The target is a glycolipid-binding protein from Bacteroidota, or possibly one domain of it.

Target sequence: MDPIIWKGILYHSLEYFNLIENRENYVVISKIIGSFENTAYFVSYQITIDKNWLVQNFTVEYEVNGKKSNLKGLKNGNSWNINDTDRPEFSDFKYIDISLTPFTNTLPINNLNLPEGQSSEINVIYINILEDKIIPVKQQYTKIGKSGYIYENIPKNFKAQISVDDSGLVENYPGLFEKVYYK

Starting nanobody (VHH), numbered sequentially along the chain: QVQLQESGGGLVQPGGSLRLSCAASGFIFELAAMSWVRQAPGEGREWVSGINNDGDVTDYADSVKGRFTIARDNVKNTLYLLMDSLKSDDTAVYYCAKRSGFYLLLSSLEYYSWGQGTQVTVSS

Here is the predicted structure of the unmutated complex.
Amino acid sequence: MDPIIWKGILYHSLEYFNLIENRENYVVISKIIGSFENTAYFVSYQITIDKNWLVQNFTVEYEVNGKKSNLKGLKNGNSWNINDTDRPEFSDFKYIDISLTPFTNTLPINNLNLPEGQSSEINVIYINILEDKIIPVKQQYTKIGKSGYIYENIPKNFKAQISVDDSGLVENYPGLFEKVYYK
Amino acid sequence: QVQLQESGGGLVQPGGSLRLSCAASGFIFELAAMSWVRQAPGEGREWVSGINNDGDVTDYADSVKGRFTIARDNVKNTLYLLMDSLKSDDTAVYYCAKRSGFYLLLSSLEYYSWGQGTQVTVSS
Repeated sequence: MDPIIWKGILYHSLEYFNLIENRENYVVISKIIGSFENTAYFVSYQITIDKNWLVQNFTVEYEVNGKKSNLKGLKNGNSWNINDTDRPEFSDFKYIDISLTPFTNTLPINNLNLPEGQSSEINVIYINILEDKIIPVKQQYTKIGKSGYIYENIPKNFKAQISVDDSGLVENYPGLFEKVYYK
Repeated sequence: QVQLQESGGGLVQPGGSLRLSCAASGFIFELAAMSWVRQAPGEGREWVSGINNDGDVTDYADSVKGRFTIARDNVKNTLYLLMDSLKSDDTAVYYCAKRSGFYLLLSSLEYYSWGQGTQVTVSS
């Protein structure tokens, strides 16, 4: 698969993204550089994803105004270990959501495989890079046509319409991200 | 820098109406949830109404339900509060507030950016 470049509009960023398909899984590898409100950042992430688009493990390395941080997440059955610490508040969670990238929206889009007009609420491990926080968050996805989705946080104070390509990768997330490299 | 400028306050008789406006700049308005918050003399701040970034989800404090209407114009970057059937208990400084962040559980009540406020006085 050719690389994707996403431009962050709000974040003044560029992301160089690669998806590698193996026999048993997908591996995504990405690097982001950007800035937001006088904060400069770098993010390097890798996610191993099964053929149902469920996360098996992840590594996120980031630097925010020179402060370096590292997350390593591993799913073990229905539980999660992050940085060698068991996190029972994430039991049975299927998805992660990494801030500063649109990629992790693809996870529920592809796994849920919603019929048109249908909605699903999900729980995600929300990884807030700029605030250096990892918390459980509820979200809702609604399919609106062949390649469109409505994303909402819960309790529904943010709503956006996301368009995706045939692989479920984000093409446009108005005001936040857009795909800027085509082949 | 976030800037919020309220206007439209004034002196009004009980049963009267006012329309508050808040001009917003320094951020992408259509990505932010917004609220109106008021503070009566000698009291703490009271949340009045909120609206999502898109404008189609609204909520109101019980004290104002049915009398106040929150709205937004994402083309003009303006938040509104239409106040009808005003009571003396509605006398307060009204603030426009921007919610920070996109996640809910940690930031919903603690990370508002505030305007300077506009005085509403309901007096016979």

Every structure and every effect on binding described here is a computational prediction, not a measurement.

Consider L31F, R99H and F102W together. In the starting binder, Leu31 in CDR1 rests against target Phe158, Gly175 and Leu176, while in CDR3 Arg99 grazes target Asn157 and Phe102 lies against target Leu10. Relative to the start, predicted affinity is lowered. The variant has no reliable placement on the target. The larger rings may crowd the interface, but no single substitution can be blamed.

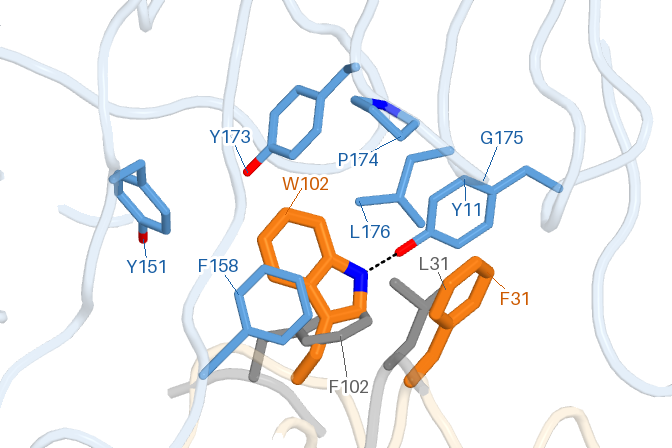
F102W and L31F near target Tyr151, Phe158 and Leu176, with old side chains in gray, new ones in orange and target residues in blue. Only one of the repeated predictions is pictured each time, with dashes for its possible hydrogen bonds; the text follows the consensus of the predictions, so the two can differ.

The next design makes N53R in CDR2 of the starting binder. Asn53 forms a backbone-to-backbone hydrogen bond with target Asn157, contacts target Phe158 and Lys159, and hydrogen bonds to the Lys159 backbone. The predicted outcome is a loss of binding. No dependable pose emerges, and a long, charged side chain may fit poorly so close to the target backbone.

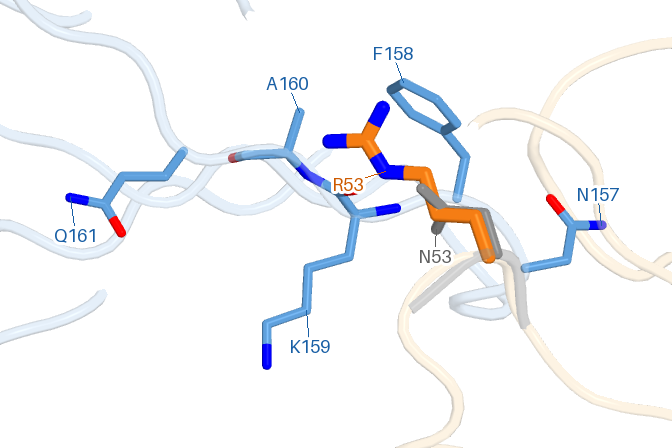
N53R laid onto the earlier design's pose, beside target Asn157, Phe158 and Lys159.

N53Q replaces the same asparagine along target Asn157 to Lys159, keeping the amide and adding a methylene. Introducing it decreases predicted affinity relative to the start. The binding mode is again uncertain, which suggests that an amide is not enough and that its reach matters.

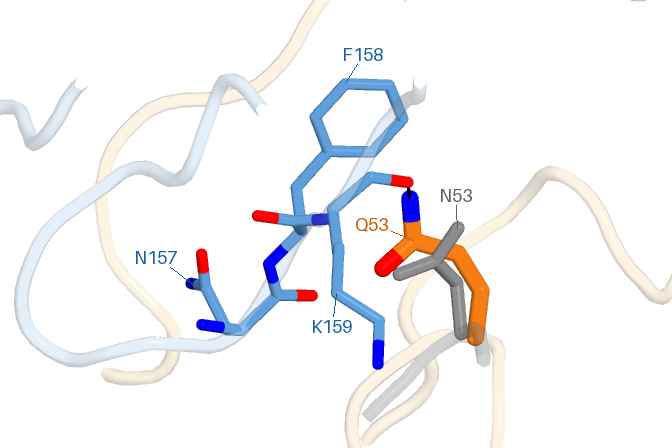
N53Q with target Asn157, Phe158 and Lys159.

V57N in CDR2 and L104I in CDR3 alter residues that only brush the target, at Lys156 and Asn153 respectively. Set against the start, the computed affinity of this variant comes out ahead, and it becomes the best design so far. The binder shifts, Asn57 hydrogen bonds to the backbone of target Lys156, and Ile104 settles against target Tyr126. Either the polar bond or the hydrophobic contact could account for the gain, and both substitutions are carried forward.

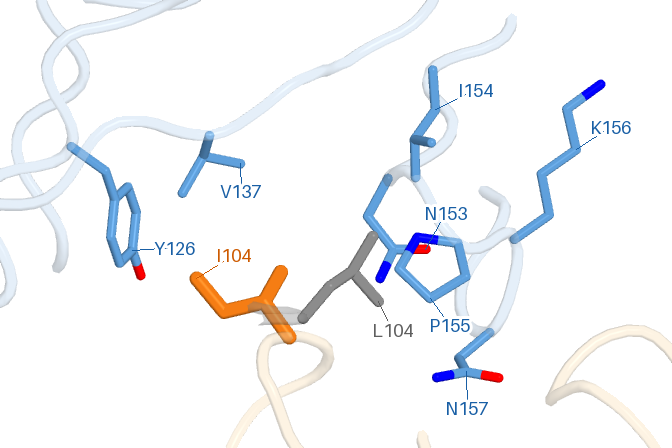
L104I with target Tyr126, Val137 and Asn153.

On that background come N52Y, R99Q and I104W. Binder Asn52 sits against target Asn157, Arg99 lightly touches the same residue, and Ile104 meets target Tyr126. Modelled binding is far worse than that of the best design so far. With no trustworthy pose, crowding by the new aromatic rings is only a guess, and the loss of the arginine may also contribute.

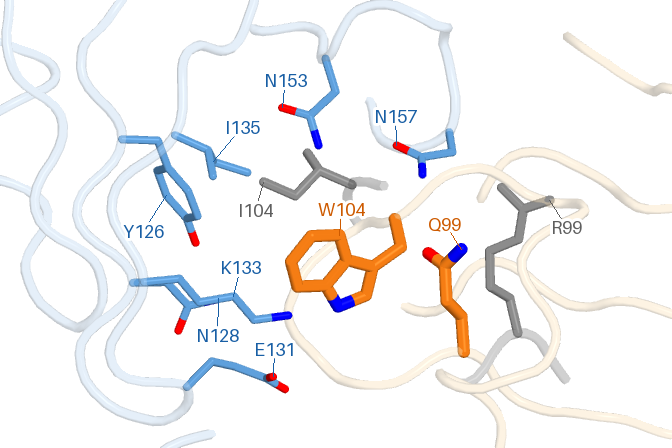
I104W and R99Q with target Tyr126, Asn153 and Asn157.

Another design combines L31G, N53Y and I104G. Binder Leu31 now contacts target Leu10, Phe158, Gly175 and Leu176, Asn53 bonds to the target backbone at Asn157 and Lys159, and Ile104 leans on target Tyr126. The combination is predicted to weaken binding greatly, and the complex cannot be modelled with confidence. Glycines remove hydrophobic surface and loosen loops, while tyrosine adds bulk at position 53, but these effects cannot be separated here.

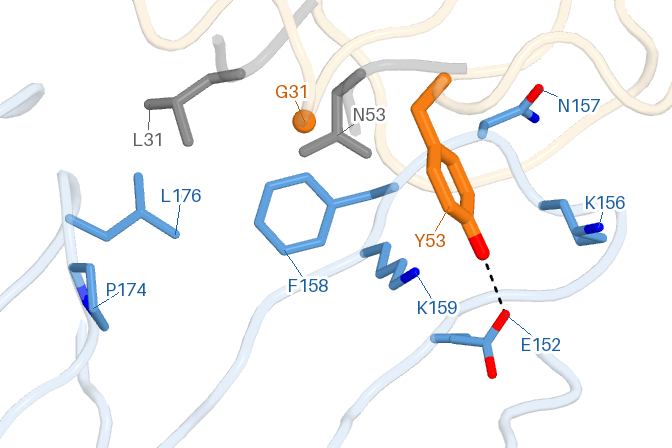
N53Y and L31G with target Asn157, Phe158, Lys159 and Leu176.

Consider N53M alone, which replaces the binder asparagine lying against target Phe158 and bonded to the backbone on either side of it. Relative to the best design so far, predicted affinity is sharply lowered. No clear pose results. Methionine is flexible but has no amide, so the position probably needs short-range polar bonding as well as a good fit.

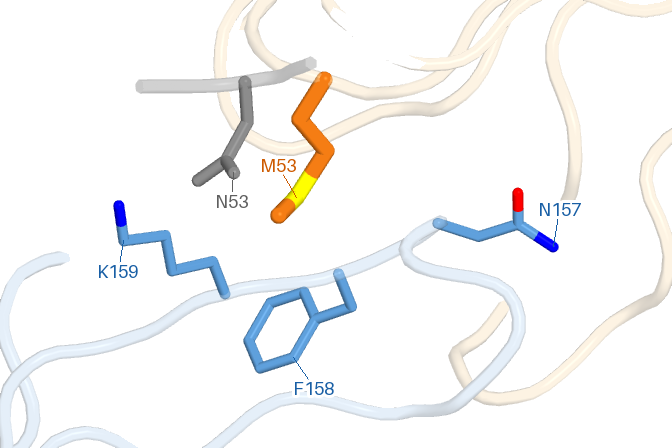
N53M with target Asn157, Phe158 and Lys159.

N53W, D54Y and Y103M are made together. Binder Asn53 holds the target backbone around Phe158, Asp54 lies against target Lys159, and Tyr103 in CDR3 contacts target Phe158. The computed outcome is a large loss of binding. The new contacts cannot be assigned reliably. Losing Asn53 could be enough, given the single substitutions there, so this design says little about the other positions.

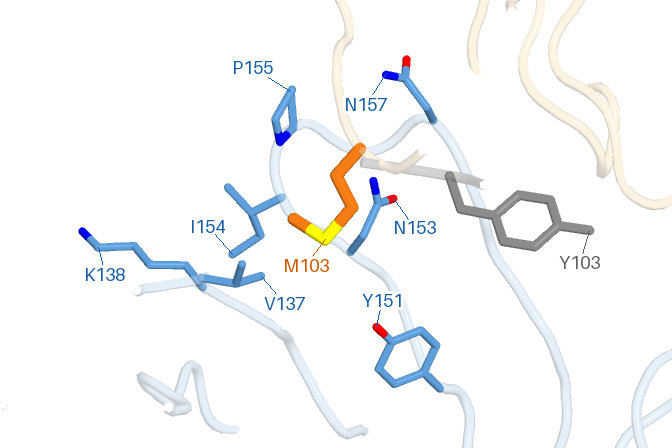
Y103M laid onto the earlier design's pose, near target Val137, Tyr151 and Asn153.

D54I changes only binder Asp54, which in the best design so far touches target Lys159 without the salt bridge it had at the start. Introducing it greatly increases predicted affinity, and the substitution is carried forward. Ile54 still contacts Lys159, plausibly suiting the hydrocarbon stretch of the lysine, and the binder repositions. Its Tyr103 leaves target Phe158, meets Val137 and hydrogen bonds to Tyr151. Binder Phe102 gains a backbone hydrogen bond with target Asn153, while Ile104 parts from target Tyr126. The gain belongs to D54I, though much of it may arise through this rearrangement of CDR3 contacts.

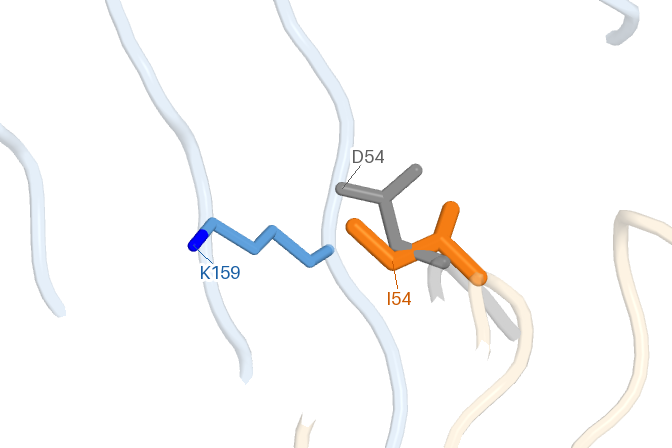
D54I with target Lys159.

Next come I28R in CDR1 and L105P and L106F in CDR3. The old residues rest on target Leu10, Pro155 and Asn157, respectively. Set against the best design so far, this variant's predicted affinity comes out ahead, and all three substitutions are kept. Arg28 only skims target Ile9, Leu10 and Gly175, while Pro105 and Phe106 keep the partners the leucines had. Proline may stiffen the loop and phenylalanine may offer a broader face, but the contacts do not explain the gain or show which substitution supplies it.

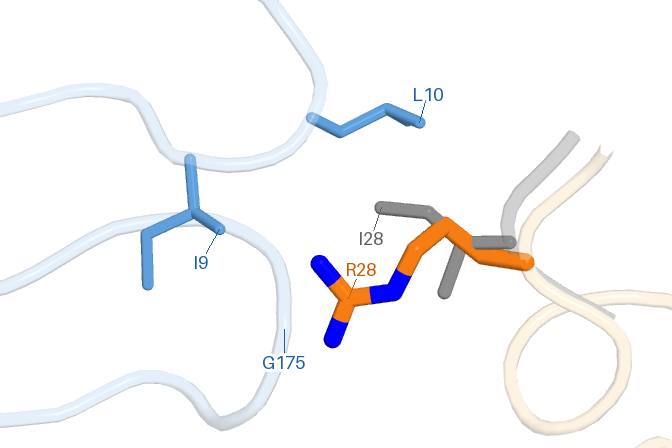
I28R with target Ile9, Leu10 and Gly175.

N53Y is now made by itself, with binder Asn53 still touching target Phe158 and bonded to the backbone of Asn157 and Lys159. Binding is expected to be far worse than that of the best design so far. The variant finds no convincing placement. A bulky ring probably cannot follow the target backbone as asparagine does, and the gains elsewhere do not compensate.

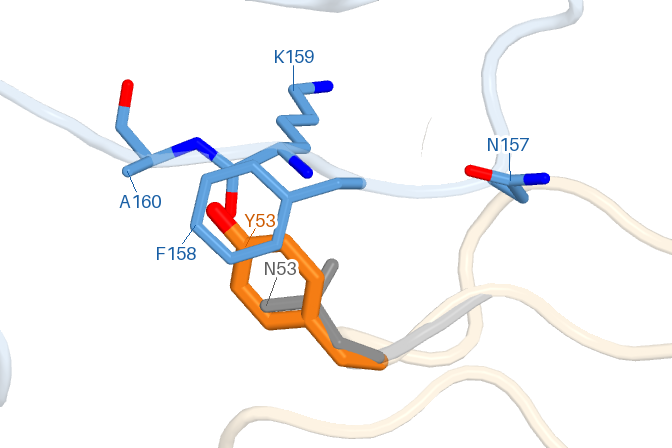
N53Y laid onto the earlier design's pose, beside target Asn157, Phe158 and Lys159.

A33Y, D56M and Y103M span the three CDRs. Binder Ala33 contacts target Asn157, and Asp56 forms a salt bridge with target Lys159. Binder Tyr103 lies among target Tyr126, Val137 and Asn153 and hydrogen bonds to Gln139 and Tyr151. Together the substitutions greatly weaken modelled binding, leaving the pose unresolved. Methionine can reproduce neither the charge of aspartate nor the ring and hydroxyl of tyrosine, and position 33 gains considerable bulk. Any of these changes could contribute.

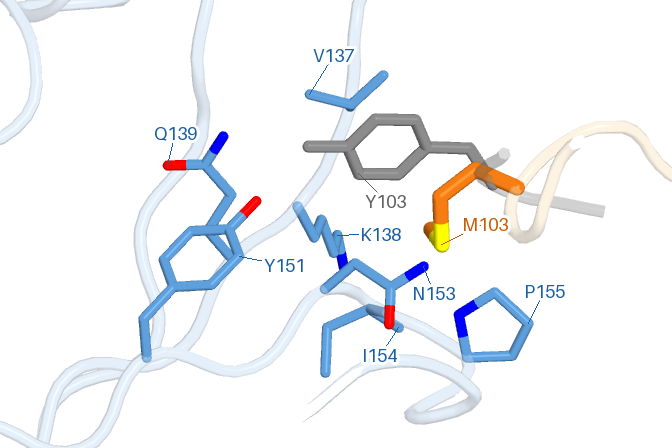
Y103M laid onto the earlier design's pose, near target Val137, Gln139 and Tyr151.

Consider N53S, Y103T and Y111W. Binder Asn53 bonds to the target backbone, Tyr103 occupies the patch around target Val137 and Tyr151, and Tyr111 in CDR3 just reaches target Lys133. Relative to the best design so far, computed affinity is much lower, and no credible binding mode appears. Serine and threonine are polar but may be too short to preserve the original contacts, although none of these substitutions is tested alone.

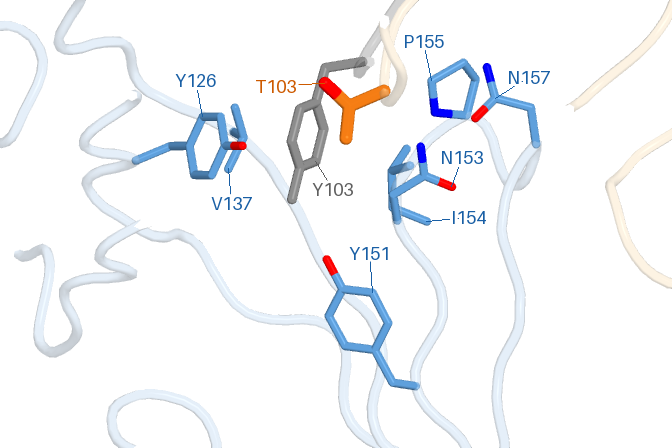
Y103T laid onto the earlier design's pose, near target Tyr126, Val137 and Tyr151.

A33H replaces the small CDR1 alanine that sits against target Asn157. The predicted outcome is a loss of binding compared with the best design so far. His33 still contacts Asn157. Elsewhere, binder Arg28 settles on target Leu10 and Phe102 gains a backbone hydrogen bond with target Asn157, but Pro105 loses its contact with target Pro155. The larger side chain may force an adjustment that costs more than the new contacts return.

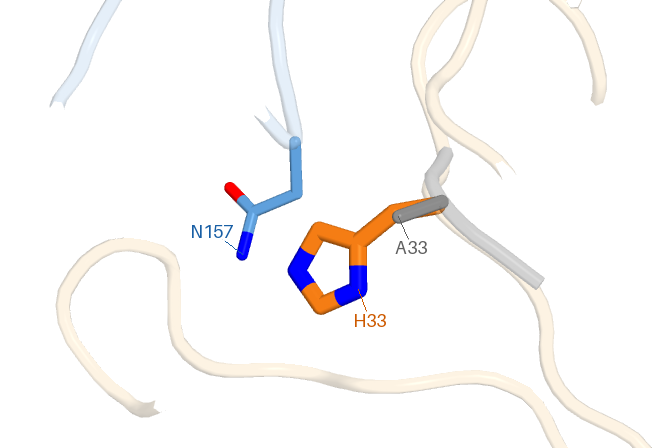
A33H with target Asn157.

R28I and R99K replace binder arginines that only graze the target, Arg28 at Ile9, Leu10 and Gly175, and Arg99 at Asn157. Predicted binding is on par with that of the best design so far, and neither substitution is kept. Ile28 regains its contact with target Leu10, while Lys99 remains as marginal as the arginine was. Unless opposing effects cancel, both positions tolerate these exchanges, which hints that I28R was not the main source of the earlier gain.

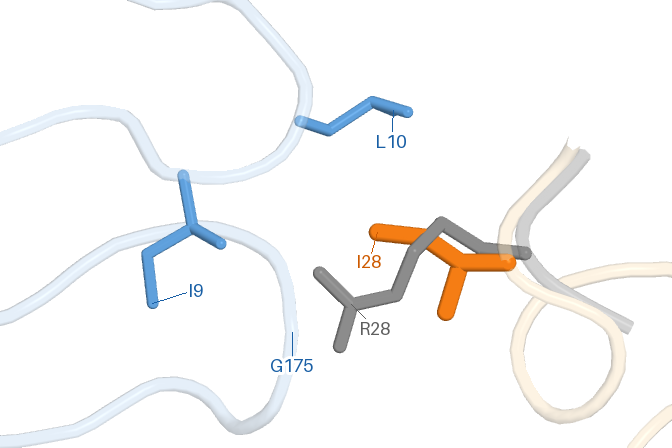
R28I with target Ile9, Leu10 and Gly175.

The best design overall carries I28R, D54I, V57N, L104I, L105P and L106F. Its interface is modelled with confidence, and it is predicted to bind far better than the start.

Final sequence: QVQLQESGGGLVQPGGSLRLSCAASGFRFELAAMSWVRQAPGEGREWVSGINNIGDNTDYADSVKGRFTIARDNVKNTLYLLMDSLKSDDTAVYYCAKRSGFYIPFSSLEYYSWGQGTQVTVSS

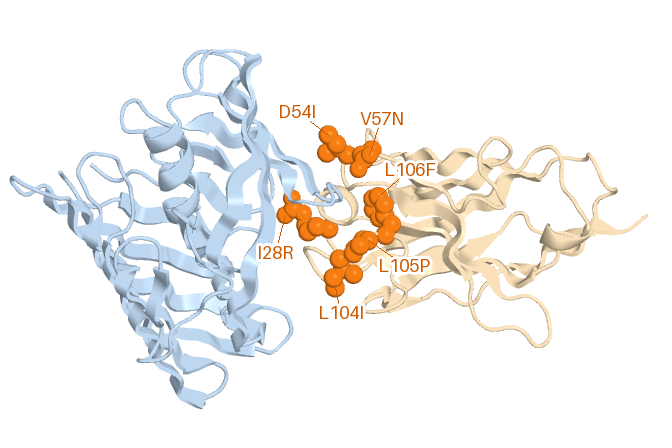
The whole final complex, with the target in pale blue, the binder in pale orange and the side chains that differ from the start as orange spheres.

The predictions favor a binder that closely follows the target from Pro155 to Lys159, where a loop runs into a strand. The clearest requirement is asparagine at binder position 53, bonded to the target backbone and resting on Phe158. Arginine, glutamine, methionine and tyrosine each lower predicted affinity there on their own. Target Lys159 is best met by a hydrophobic isoleucine at binder position 54, alongside the salt bridge from Asp56. Binder Ala33, Asn52 and Phe106 surround target Asn157, to which Ile104 makes a backbone hydrogen bond, and position 33 appears to need a small side chain. Binder Asn57 bonds to the backbone of target Lys156 and Pro105 meets target Pro155, though their individual value is untested.

Beyond that segment, the predictions favor keeping an aliphatic Leu31 against target Leu10, Gly175 and Leu176. They also favor keeping binder Tyr103, which is both aromatic and polar, lying against target Tyr126, Val137 and Asn153 and hydrogen bonding to Gln139 and Tyr151. Support for these residues, as for Asn52 and Asp56, comes only from contacts and combined substitutions. Binder positions 28 and 99 appear to allow some variation. The changes to avoid are replacing Asn53, enlarging Ala33 and, less certainly, putting bulky rings at positions 31, 52 or 104 or stripping away the side-chain contacts of Leu31, Asp56 and Tyr103.